The target is the AAA+ ATPase domain-containing protein from Exaiptasia diaphana, possibly a single domain of it.

Target sequence: MANLANGEWLKRNQNLLITGPTGCGKTYLACAIGNHACRQGLSVSYYRAPRLFEALTIAHANGTYQRLIKSIAKSKLLIIDDWGLDQLSSSHRTDLLEIMEDRHGSSCTLVTSQLPTIQWHESIGDPTLADAILDRLLHNAHKLPLN

Starting binder, a 94-residue minibinder: QPAELERIEAILDELEKTDDKDEIYELMAELYRLAKRLFPPDDDPDYRPFRFAYHFFTNSFGPSSSDSDEALPPFRFFVEFMRDSLESFAERRA

In silico complex, binder last:
């Protein structure tokens, strides 16, 4: 916790995975971390996972997908809140992989989920895409289970 | 500038009291516009929490009514973050 509070993981382009039951403070902690990063001069973007996938669907439909992807890639910290509540479509799996590839090694992604990380592979579906996505998201990631 | 600070403070006070998402939409839009005028763009550490709060709001509170109720408790913490930033800004200029 002290290492997470000092922001070294942000400088090292590491990811943070916050898990725990609904209502245990995951979103509050993610937002406090985001506020801290903002005050240190870092760009931060926040999406609830269902709203992110809705935005991606709309962006595909109206031709603004590359603009949205570029915006997501520019954020030093991307927060994806409430991961795992919705089933992913085939298009959303591909979109998520592109997001993770663009950010891998160059920026930080914070994910909150009620699902323990061991359940994420099944939750994503498509074993090949799930492997590729999780290899990028979980690599050198800090895991923070809350009770 | 004093008038803008007073209006921002009043908006934050209203945001602490309301559960009405339409009112929150109107208040946040006004707040963000005022904050953009009050702070230098992108460089002021006390402006960045206002921009983050607006991004949180727009990407948590959809047009769908079912999404807004789950976002209200975390949103109230953003009011605290913005108020801390406003106090820091006021102290720097005092």
């Amino acid at each position: 916790m002290a290492n997470l509070a000092n922001g070294e993981w942000l400088k090292r382009n590491q990811n943070l995975l916050i898990t725990g039951p609904t209502g245990c403070g995951k979103t509050y902690l993610a937002c406090a971390i985001g506020n801290h990063a903002c005050r240190q001069g870092l760009s931060v973007s926040y999406y609830r996972a269902p709203r992110l996938f809705e935005a991606l669907t709309i962006a595909h439909a109206n031709g603004t997908y590359q603009r949205l992807i570029k915006s997501i890639a520019k954020s030093k910290l991307l927060i994806i809140d409430d991961w795992g509540l919705d089933q992913l479509s085939s298009s959303h799996r591909t979109d998520l992989l592109e997001i993770m590839e663009d950010r891998h090694g160059s920026s930080c992604t914070l994910v909150t989920s009620q699902l323990p990380t061991i359940q994420w592979h099944e939750s994503i579906g498509d074993p090949t895409l799930a492997d590729a996505i999780l290899d990028r998201l979980l690599h050198n990631a800090h895991k923070l289970p809350l009770n | 500038q004093p008038a803008e600070l007073e209006r921002i403070e009043a908006i934050l006070d209203e945001l602490e009291k309301t559960d009405d998402k339409d009112e929150i939409y109107e208040l946040m839009a006004e707040l963000y516009r005022l904050a953009k005028r009050l702070f230098p763009p992108d460089d002021d550490p006390d402006y960045r929490p206002f921009r983050f709060a607006y991004h949180f709001f727009t990407n948590s509170f959809g047009p769908s009514s079912s999404d807004s109720d789950e976002a209200l408790p975390p949103f109230r913490f953003f009011v605290e973050f913005m108020r801390d930033s406003l106090e820091s800004f006021a102290e720097r200029r005092a």

Nobody has measured binding here: every structure and every effect described below is computed by a structure prediction model.

## Trial 1: His55→Gln

Probably, His55→Gln leaves the binder binding the target far more tightly. Position 55 sits on the binder's helix 3, where His55 makes only slight contact with the target's Tyr46. In the model, Gln55 instead hydrogen-bonds through its side chain to the backbone of Tyr46. Nearby, the binder's Arg48 also picks up the target's Ser43, and Phe56 picks up Thr27. A likely reason for the gain is that glutamine's flexible, polar side chain suits an exposed stretch of backbone better than the histidine ring does. This variant becomes the current lead.

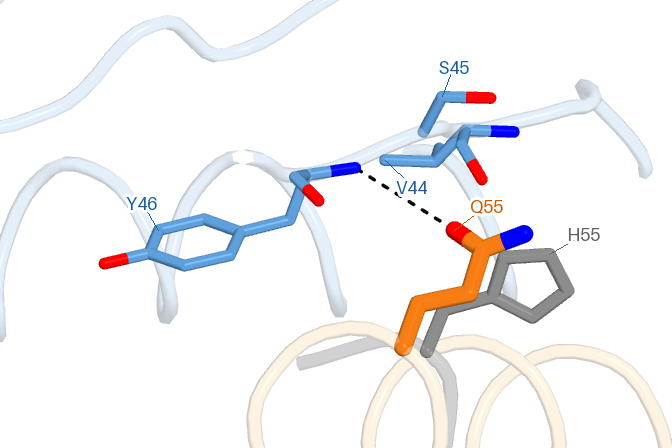
Close-up of His55→Gln, with the old side chain in gray, the new one in orange and the target's Val44, Ser45 and Tyr46 in blue. The close-ups each come from a single predicted structure, whose polar contacts are dashed; the text counts only contacts that most of the models share.

## Trial 2: Phe61→Leu

The Phe61→Leu variant's predicted binding to the target falls far below that of the current lead. Phe61 lies in the loop after helix 3 and only grazes the target's Arg51; Leu61 loses even that. Elsewhere, the binder's Phe56 gives up Thr27 and Phe81 gives up Cys31. These are small losses for so large a drop, and the contacts don't really explain it. The lead keeps Phe61.

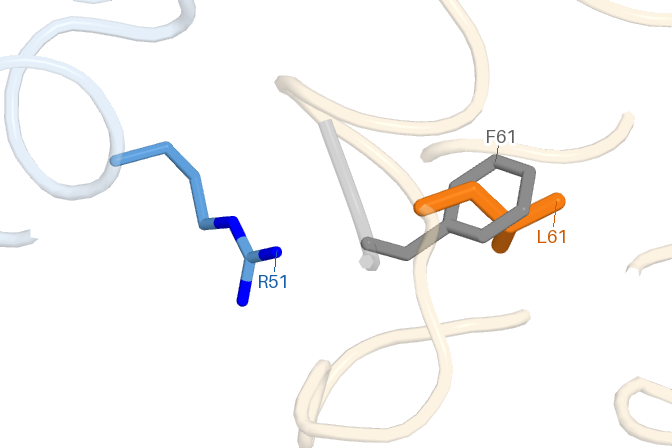
Close-up of Phe61→Leu beside the target's Arg51.

## Trial 3: Pro45→Gln + Phe52→Leu + Asn59→Asp + Phe77→His

The Pro45→Gln + Phe52→Leu + Asn59→Asp + Phe77→His variant shows much poorer predicted binding than the current lead. The first three positions are on helix 3, the last on helix 4. In the lead, Pro45 rests on the target's Arg39, and Phe77 on Tyr28 and Cys31. Phe52 fills a pocket lined by Cys31, Gly34, Asn35, Cys38, Val44, Tyr46 and Ile79. Asn59 hydrogen-bonds to the backbone of Tyr46 and lies against Tyr46 and Tyr47. The model can't place the new variant reliably, so its contacts can't be read. Replacing the broad Phe52 ring with a smaller leucine may contribute, but the four mutations can't be separated. The lead stays as it was.

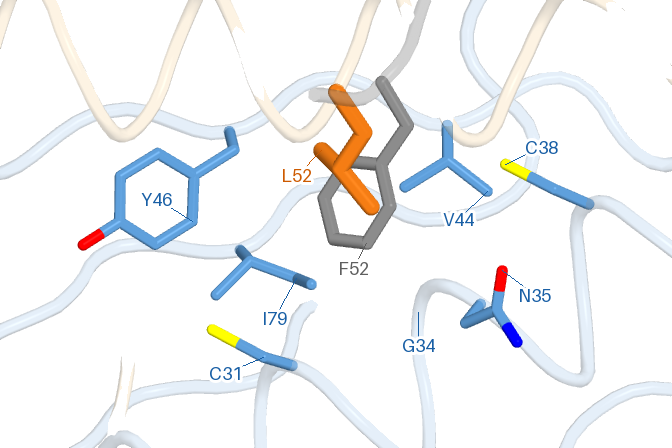
Close-up of Phe52→Leu with the target's Cys31, Gly34, Asn35, Cys38, Val44, Tyr46 and Ile79.

## Trial 4: Pro45→Glu + Pro49→Leu + Gln55→His + Phe56→Ile

Pro45→Glu + Pro49→Leu + Gln55→His + Phe56→Ile together render the binder far less potent at binding the target, according to the model. All four sit on helix 3. Before the change, Pro45 touches the target's Arg39, Pro49 lies on Cys38, Gln55 hydrogen-bonds to the backbone of Tyr46, and Phe56 covers Thr27, Cys31 and Tyr46. Afterward, no trustworthy placement remains. Gln55→His reverses the mutation of trial 1, so it probably accounts for part of the loss; the shares of the other three are unknown. The lead is unchanged.

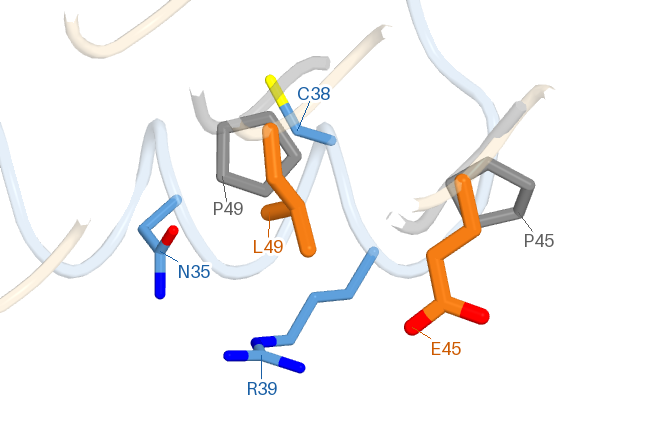
Close-up of Pro49→Leu and Pro45→Glu with the target's Asn35, Cys38 and Arg39.

## Trial 5: Arg48→Gln + Ser60→Arg + Ser65→Asn + Glu91→Ala

Probably, Arg48→Gln + Ser60→Arg + Ser65→Asn + Glu91→Ala leaves the binder binding the target more tightly. On helix 3, Gln48 keeps the target's Cys38 and Ser43 but loses Gly41 and Leu42. Further along that helix, Ser60 had offered only a backbone hydrogen bond to the target's Arg48. Arg60 now forms salt bridges with Asp81 and Asp82 and a hydrogen bond with Tyr46, despite lying near the like-charged Arg48. On helix 4, Asn65 hydrogen-bonds to the target's Arg51, while position 91 touches nothing.

The whole pose also shifts: the binder's Asp46 loses its salt bridge with Arg39, and Asn59 now hydrogen-bonds to the backbone of Arg48 rather than Tyr46. The positive charge placed beside two aspartates is a plausible source of the gain, though no variant isolates it. This becomes the current lead.

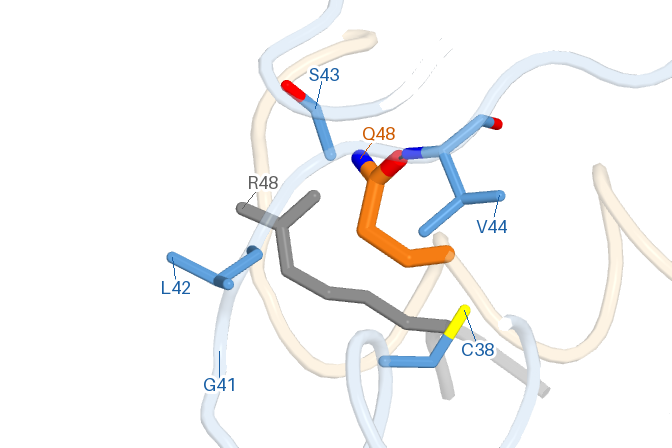
Close-up of Arg48→Gln with the target's Cys38, Gly41, Leu42, Ser43 and Val44.

## Trial 6: Pro74→Ile

The Pro74→Ile variant's predicted binding to the target runs level with the current lead. Pro74, on helix 4, rests on the target's Tyr28; Ile74 reaches Thr27 and Cys31 as well. Meanwhile the binder's Glu70 loses its salt bridge with Lys26 and its hydrogen bond to the backbone of Gly23. The added greasy contact and the lost polar ones may roughly cancel. The lead keeps Pro74.

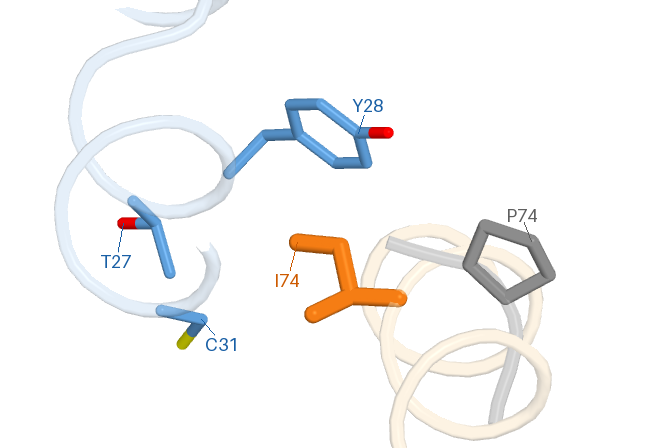
Close-up of Pro74→Ile with the target's Thr27, Tyr28 and Cys31.

## Trial 7: Pro45→Ser + Phe52→Ser + Glu70→Asn + Ala71→His

The Pro45→Ser + Phe52→Ser + Glu70→Asn + Ala71→His variant shows far poorer predicted binding. On helix 3, Pro45 now makes only slight contact with the target's Cys38 and Gly41, while Phe52 still fills its pocket. On helix 4, Glu70 pairs with Lys26 and Ala71 sits against Gly23. With all four changed, the model finds no placement worth interpreting. A small, polar serine is a poor substitute for Phe52 in a largely greasy pocket, which may matter most here, but that remains untested on its own. The lead stands.

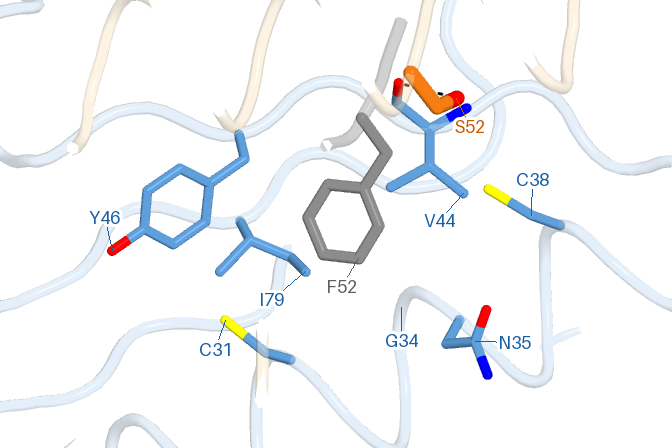
Close-up of Phe52→Ser with the target's Cys31, Gly34, Asn35, Cys38, Val44, Tyr46 and Ile79.

## Trial 8: Phe52→Ile + Arg60→Leu + Glu70→Asp + Phe77→Asn

By prediction, Phe52→Ile + Arg60→Leu + Glu70→Asp + Phe77→Asn renders the binder far less potent at binding the target. Two helix 3 residues change: Phe52 in its pocket, and Arg60, which pairs with the target's Asp81 and Asp82. So do two on helix 4: Glu70, paired with Lys26, and Phe77, lying on Cys31 and Ala32. The resulting pose is too uncertain to show what replaces these contacts. Leucine carries no charge to answer the two aspartates, one likely cost among several. The lead is kept.

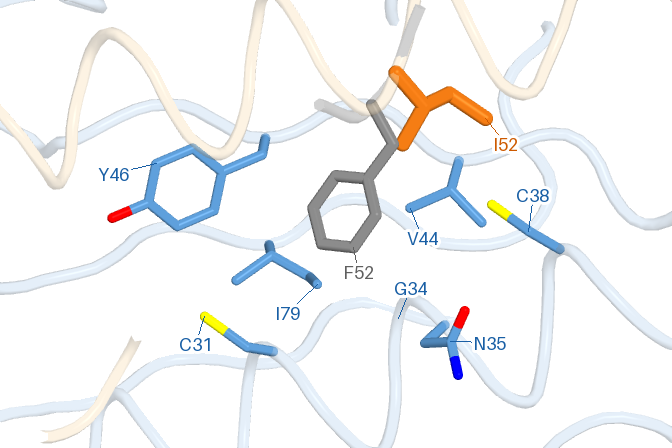
Close-up of Phe52→Ile with the target's Cys31, Gly34, Asn35, Cys38, Val44, Tyr46 and Ile79.

## Trial 9: Asn65→Asp + Pro74→Ile + Phe75→Leu + Asp84→Glu

Probably, Asn65→Asp + Pro74→Ile + Phe75→Leu + Asp84→Glu leaves the binder binding the target more tightly. All four positions are on helix 4. Asp65 loses the hydrogen bond to the target's Arg51, and position 75 touches nothing before or after. Glu84 keeps Asp84's salt bridge with Arg39. Ile74 again spreads over Thr27, Tyr28 and Cys31, and the binder's Phe77 gains Tyr28. Against that, Arg60 loses its hydrogen bond to Tyr46, and Glu70 loses Gly23 and Lys26. Since Pro74→Ile alone is neutral in trial 6, it doesn't explain the gain by itself, and the contacts don't settle what does. This variant becomes the current lead.

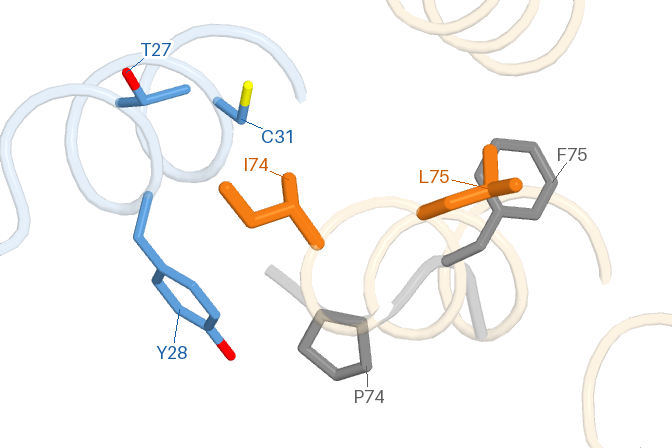
Close-up of Pro74→Ile and Phe75→Leu with the target's Thr27, Tyr28 and Cys31.

## Trial 10: Pro49→Gln + Thr58→Asp + Asn59→Ile + Phe78→Ser

The Pro49→Gln + Thr58→Asp + Asn59→Ile + Phe78→Ser variant's predicted binding to the target falls far behind the current lead. On helix 3, Gln49 trades the target's Cys38 for Asn35, and Thr58 loses a faint touch on Arg51. Ile59 still lies on Tyr46 but gives up the side-chain hydrogen bond to the backbone of Arg48. On helix 4, Phe78 covers Cys31 and Asn35, whereas Ser78 reaches nothing. The binder's Gln55 also loses its hydrogen bond to Tyr46. Losing a large aromatic side chain at position 78 probably hurts, but the mutations came together. The lead holds.

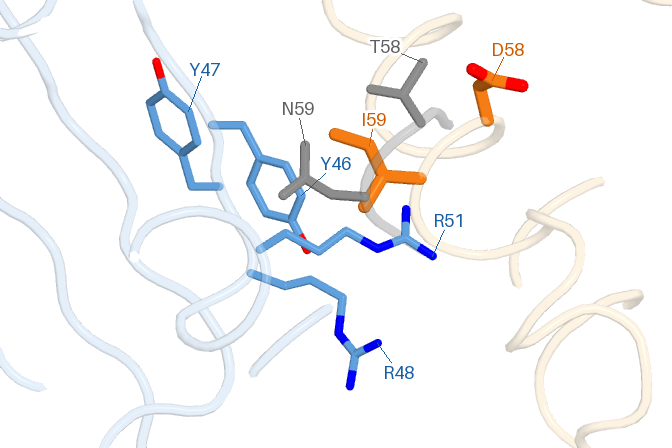
Close-up of Asn59→Ile and Thr58→Asp with the target's Tyr46, Tyr47, Arg48 and Arg51.

## Trial 11: Phe52→Leu + Gln55→Thr + Phe56→Ile + Ser85→Asp

The Phe52→Leu + Gln55→Thr + Phe56→Ile + Ser85→Asp variant shows much poorer predicted binding. On helix 3, Leu52 keeps only the target's Gly34, Cys38 and Val44 from the wider pocket. Thr55 lies against Tyr46 without the hydrogen bond that Gln55 makes, and Ile56 still touches Cys31 and Tyr46. On helix 4, Asp85 gains a salt bridge with Arg39. That new charge pair evidently doesn't make up for the rest, perhaps because leucine covers less of the pocket than phenylalanine. The lead remains.

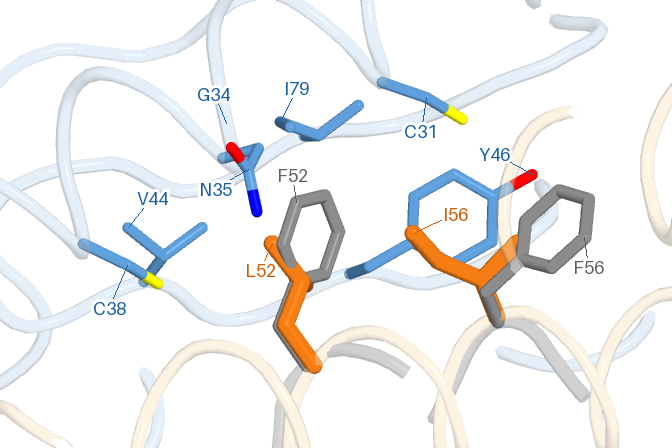
Close-up of Phe52→Leu and Phe56→Ile with the target's Cys31, Gly34, Asn35, Cys38, Val44, Tyr46 and Ile79.

## Trial 12: Thr58→Asp

Thr58→Asp renders the binder neither more nor less potent at binding the target, as far as the model can tell. Late on helix 3, both Thr58 and Asp58 make only marginal contact with the target's Arg51, and no salt bridge appears. The binder's Asn59 gains some contact with Arg48. A side chain so little engaged probably has little to win or lose. The lead keeps Thr58.

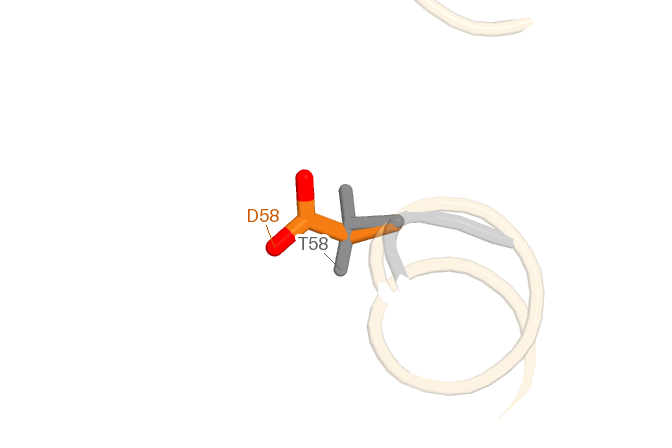
Close-up of Thr58→Asp, with no target residue close enough to be drawn.

## Trial 13: Pro45→Phe + Phe52→Val + Gly62→Gln + Pro63→Gln

Probably, Pro45→Phe + Phe52→Val + Gly62→Gln + Pro63→Gln leaves the binder binding the target far less tightly. On helix 3, Phe45 settles on the target's Gly41, while Val52 retains only Val44 out of the whole pocket. In the loop, Gln62 gains contact with Arg51 and Gln63 loses its slight one. Valine is much smaller than phenylalanine, so a poorly filled pocket is the likeliest cost, though the other mutations may add to it. The lead is unchanged.

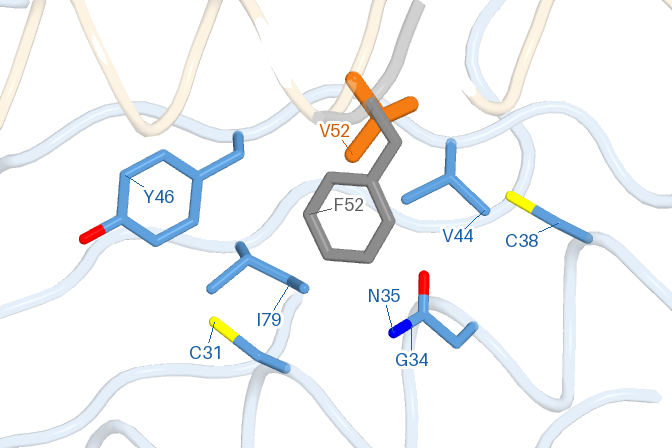
Close-up of Phe52→Val with the target's Cys31, Gly34, Asn35, Cys38, Val44, Tyr46 and Ile79.

## Trial 14: Pro45→Leu + Arg51→Leu + Phe52→Ser + Ile74→Met

The Pro45→Leu + Arg51→Leu + Phe52→Ser + Ile74→Met variant's predicted binding to the target is far weaker than the current lead's. In the lead, the binder's Arg51, on helix 3, hydrogen-bonds to the backbone of the target's Val44, next to the pocket holding Phe52. Ile74, on helix 4, covers Thr27, Tyr28 and Cys31. The model gives no firm placement once all four change. Leucine can't make Arg51's side-chain hydrogen bond, and that may add to the loss of the Phe52 ring. The lead stays.

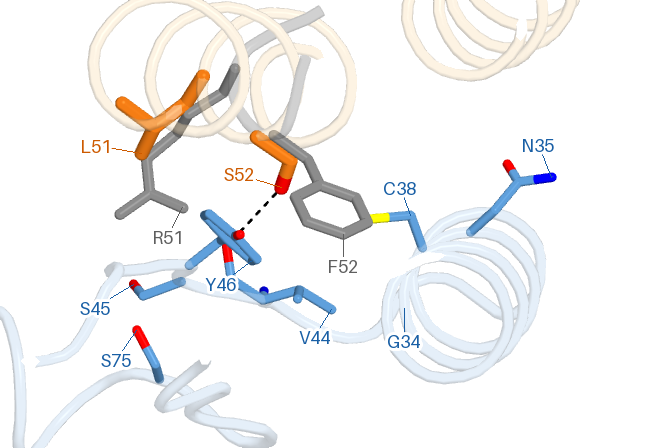
Close-up of Phe52→Ser and Arg51→Leu with the target's Gly34, Asn35, Cys38, Val44, Ser45, Tyr46 and Ser75.

## Trial 15: Gln48→Glu + Arg51→Lys + Phe52→Met + Phe81→Glu

The Gln48→Glu + Arg51→Lys + Phe52→Met + Phe81→Glu variant shows poorer predicted binding. On helix 3, Glu48 loses the target's Ser43, Lys51 only brushes Val44 instead of hydrogen-bonding to its backbone, and Met52 loses Asn35, Tyr46 and Ile79. On helix 4, Glu81 gains a salt bridge with Arg39 and a hydrogen bond to Asn35. Methionine is greasy but lacks an aromatic ring, which may be why it covers less of the pocket; the new polar contacts don't offset the combined losses. The lead is not replaced.

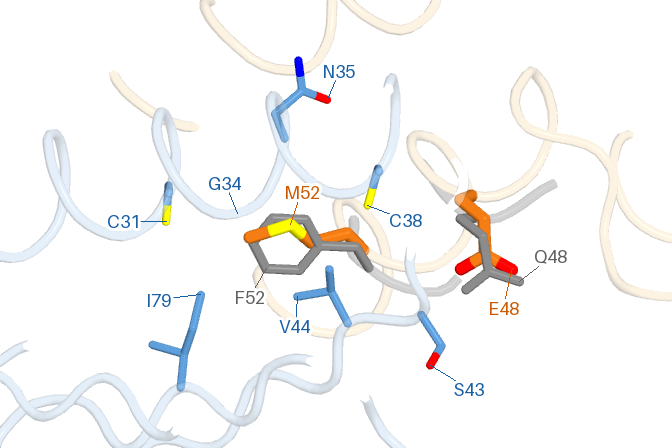
Close-up of Phe52→Met and Gln48→Glu with the target's Cys31, Gly34, Asn35, Cys38, Ser43, Val44 and Ile79.

## The best design

The best design overall is the variant from trial 9, predicted to bind far better than the starting binder.

Best binder sequence: QPAELERIEAILDELEKTDDKDEIYELMAELYRLAKRLFPPDDDPDYQPFRFAYQFFTNRFGPSDSDSDEALPILRFFVEFMRESLESFAARRA

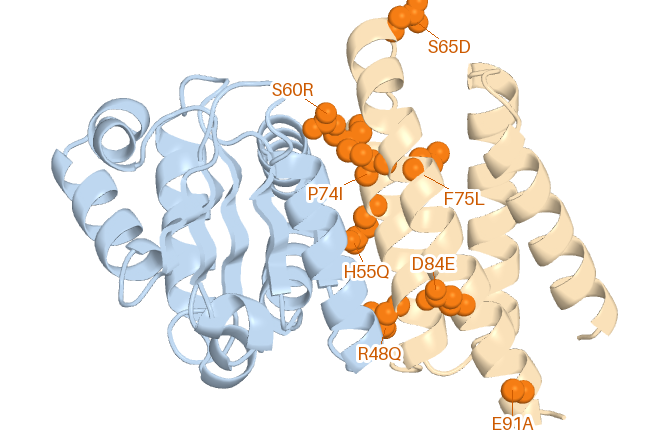
The whole final complex, with the target in pale blue, the binder in pale orange and the side chains that differ from the start as orange spheres.

## What this target wants from a binder

The predictions favor a large aromatic side chain at position 52, filling the pocket between the target's Cys31 and Ile79. Leucine, isoleucine, valine, methionine and serine there all appear in weaker variants, though always with other mutations.

Position 55 has the clearest evidence: glutamine, hydrogen-bonding to the backbone of Tyr46, is favored over histidine. Around it, the best design keeps Phe56 on Cys31 and Tyr46, Asn59 on the backbone of Arg48, and Arg51 on the backbone of Val44. Replacements at these three occur only in weaker, multi-mutation variants. A positive charge at position 60 suits Asp81 and Asp82, while an acid at position 84 suits Arg39.

On helix 4, phenylalanines at 77, 78 and 81 cover the stretch from Tyr28 to Arg39, and the predictions favor keeping them. Isoleucine at 74 widens contact but brings no gain alone. Position 58 tolerates aspartate.

What to avoid is trimming the aromatic residues, or counting on a new salt bridge with Arg39 to pay for their loss. Phe61 is also best left alone, even though its contacts don't show why.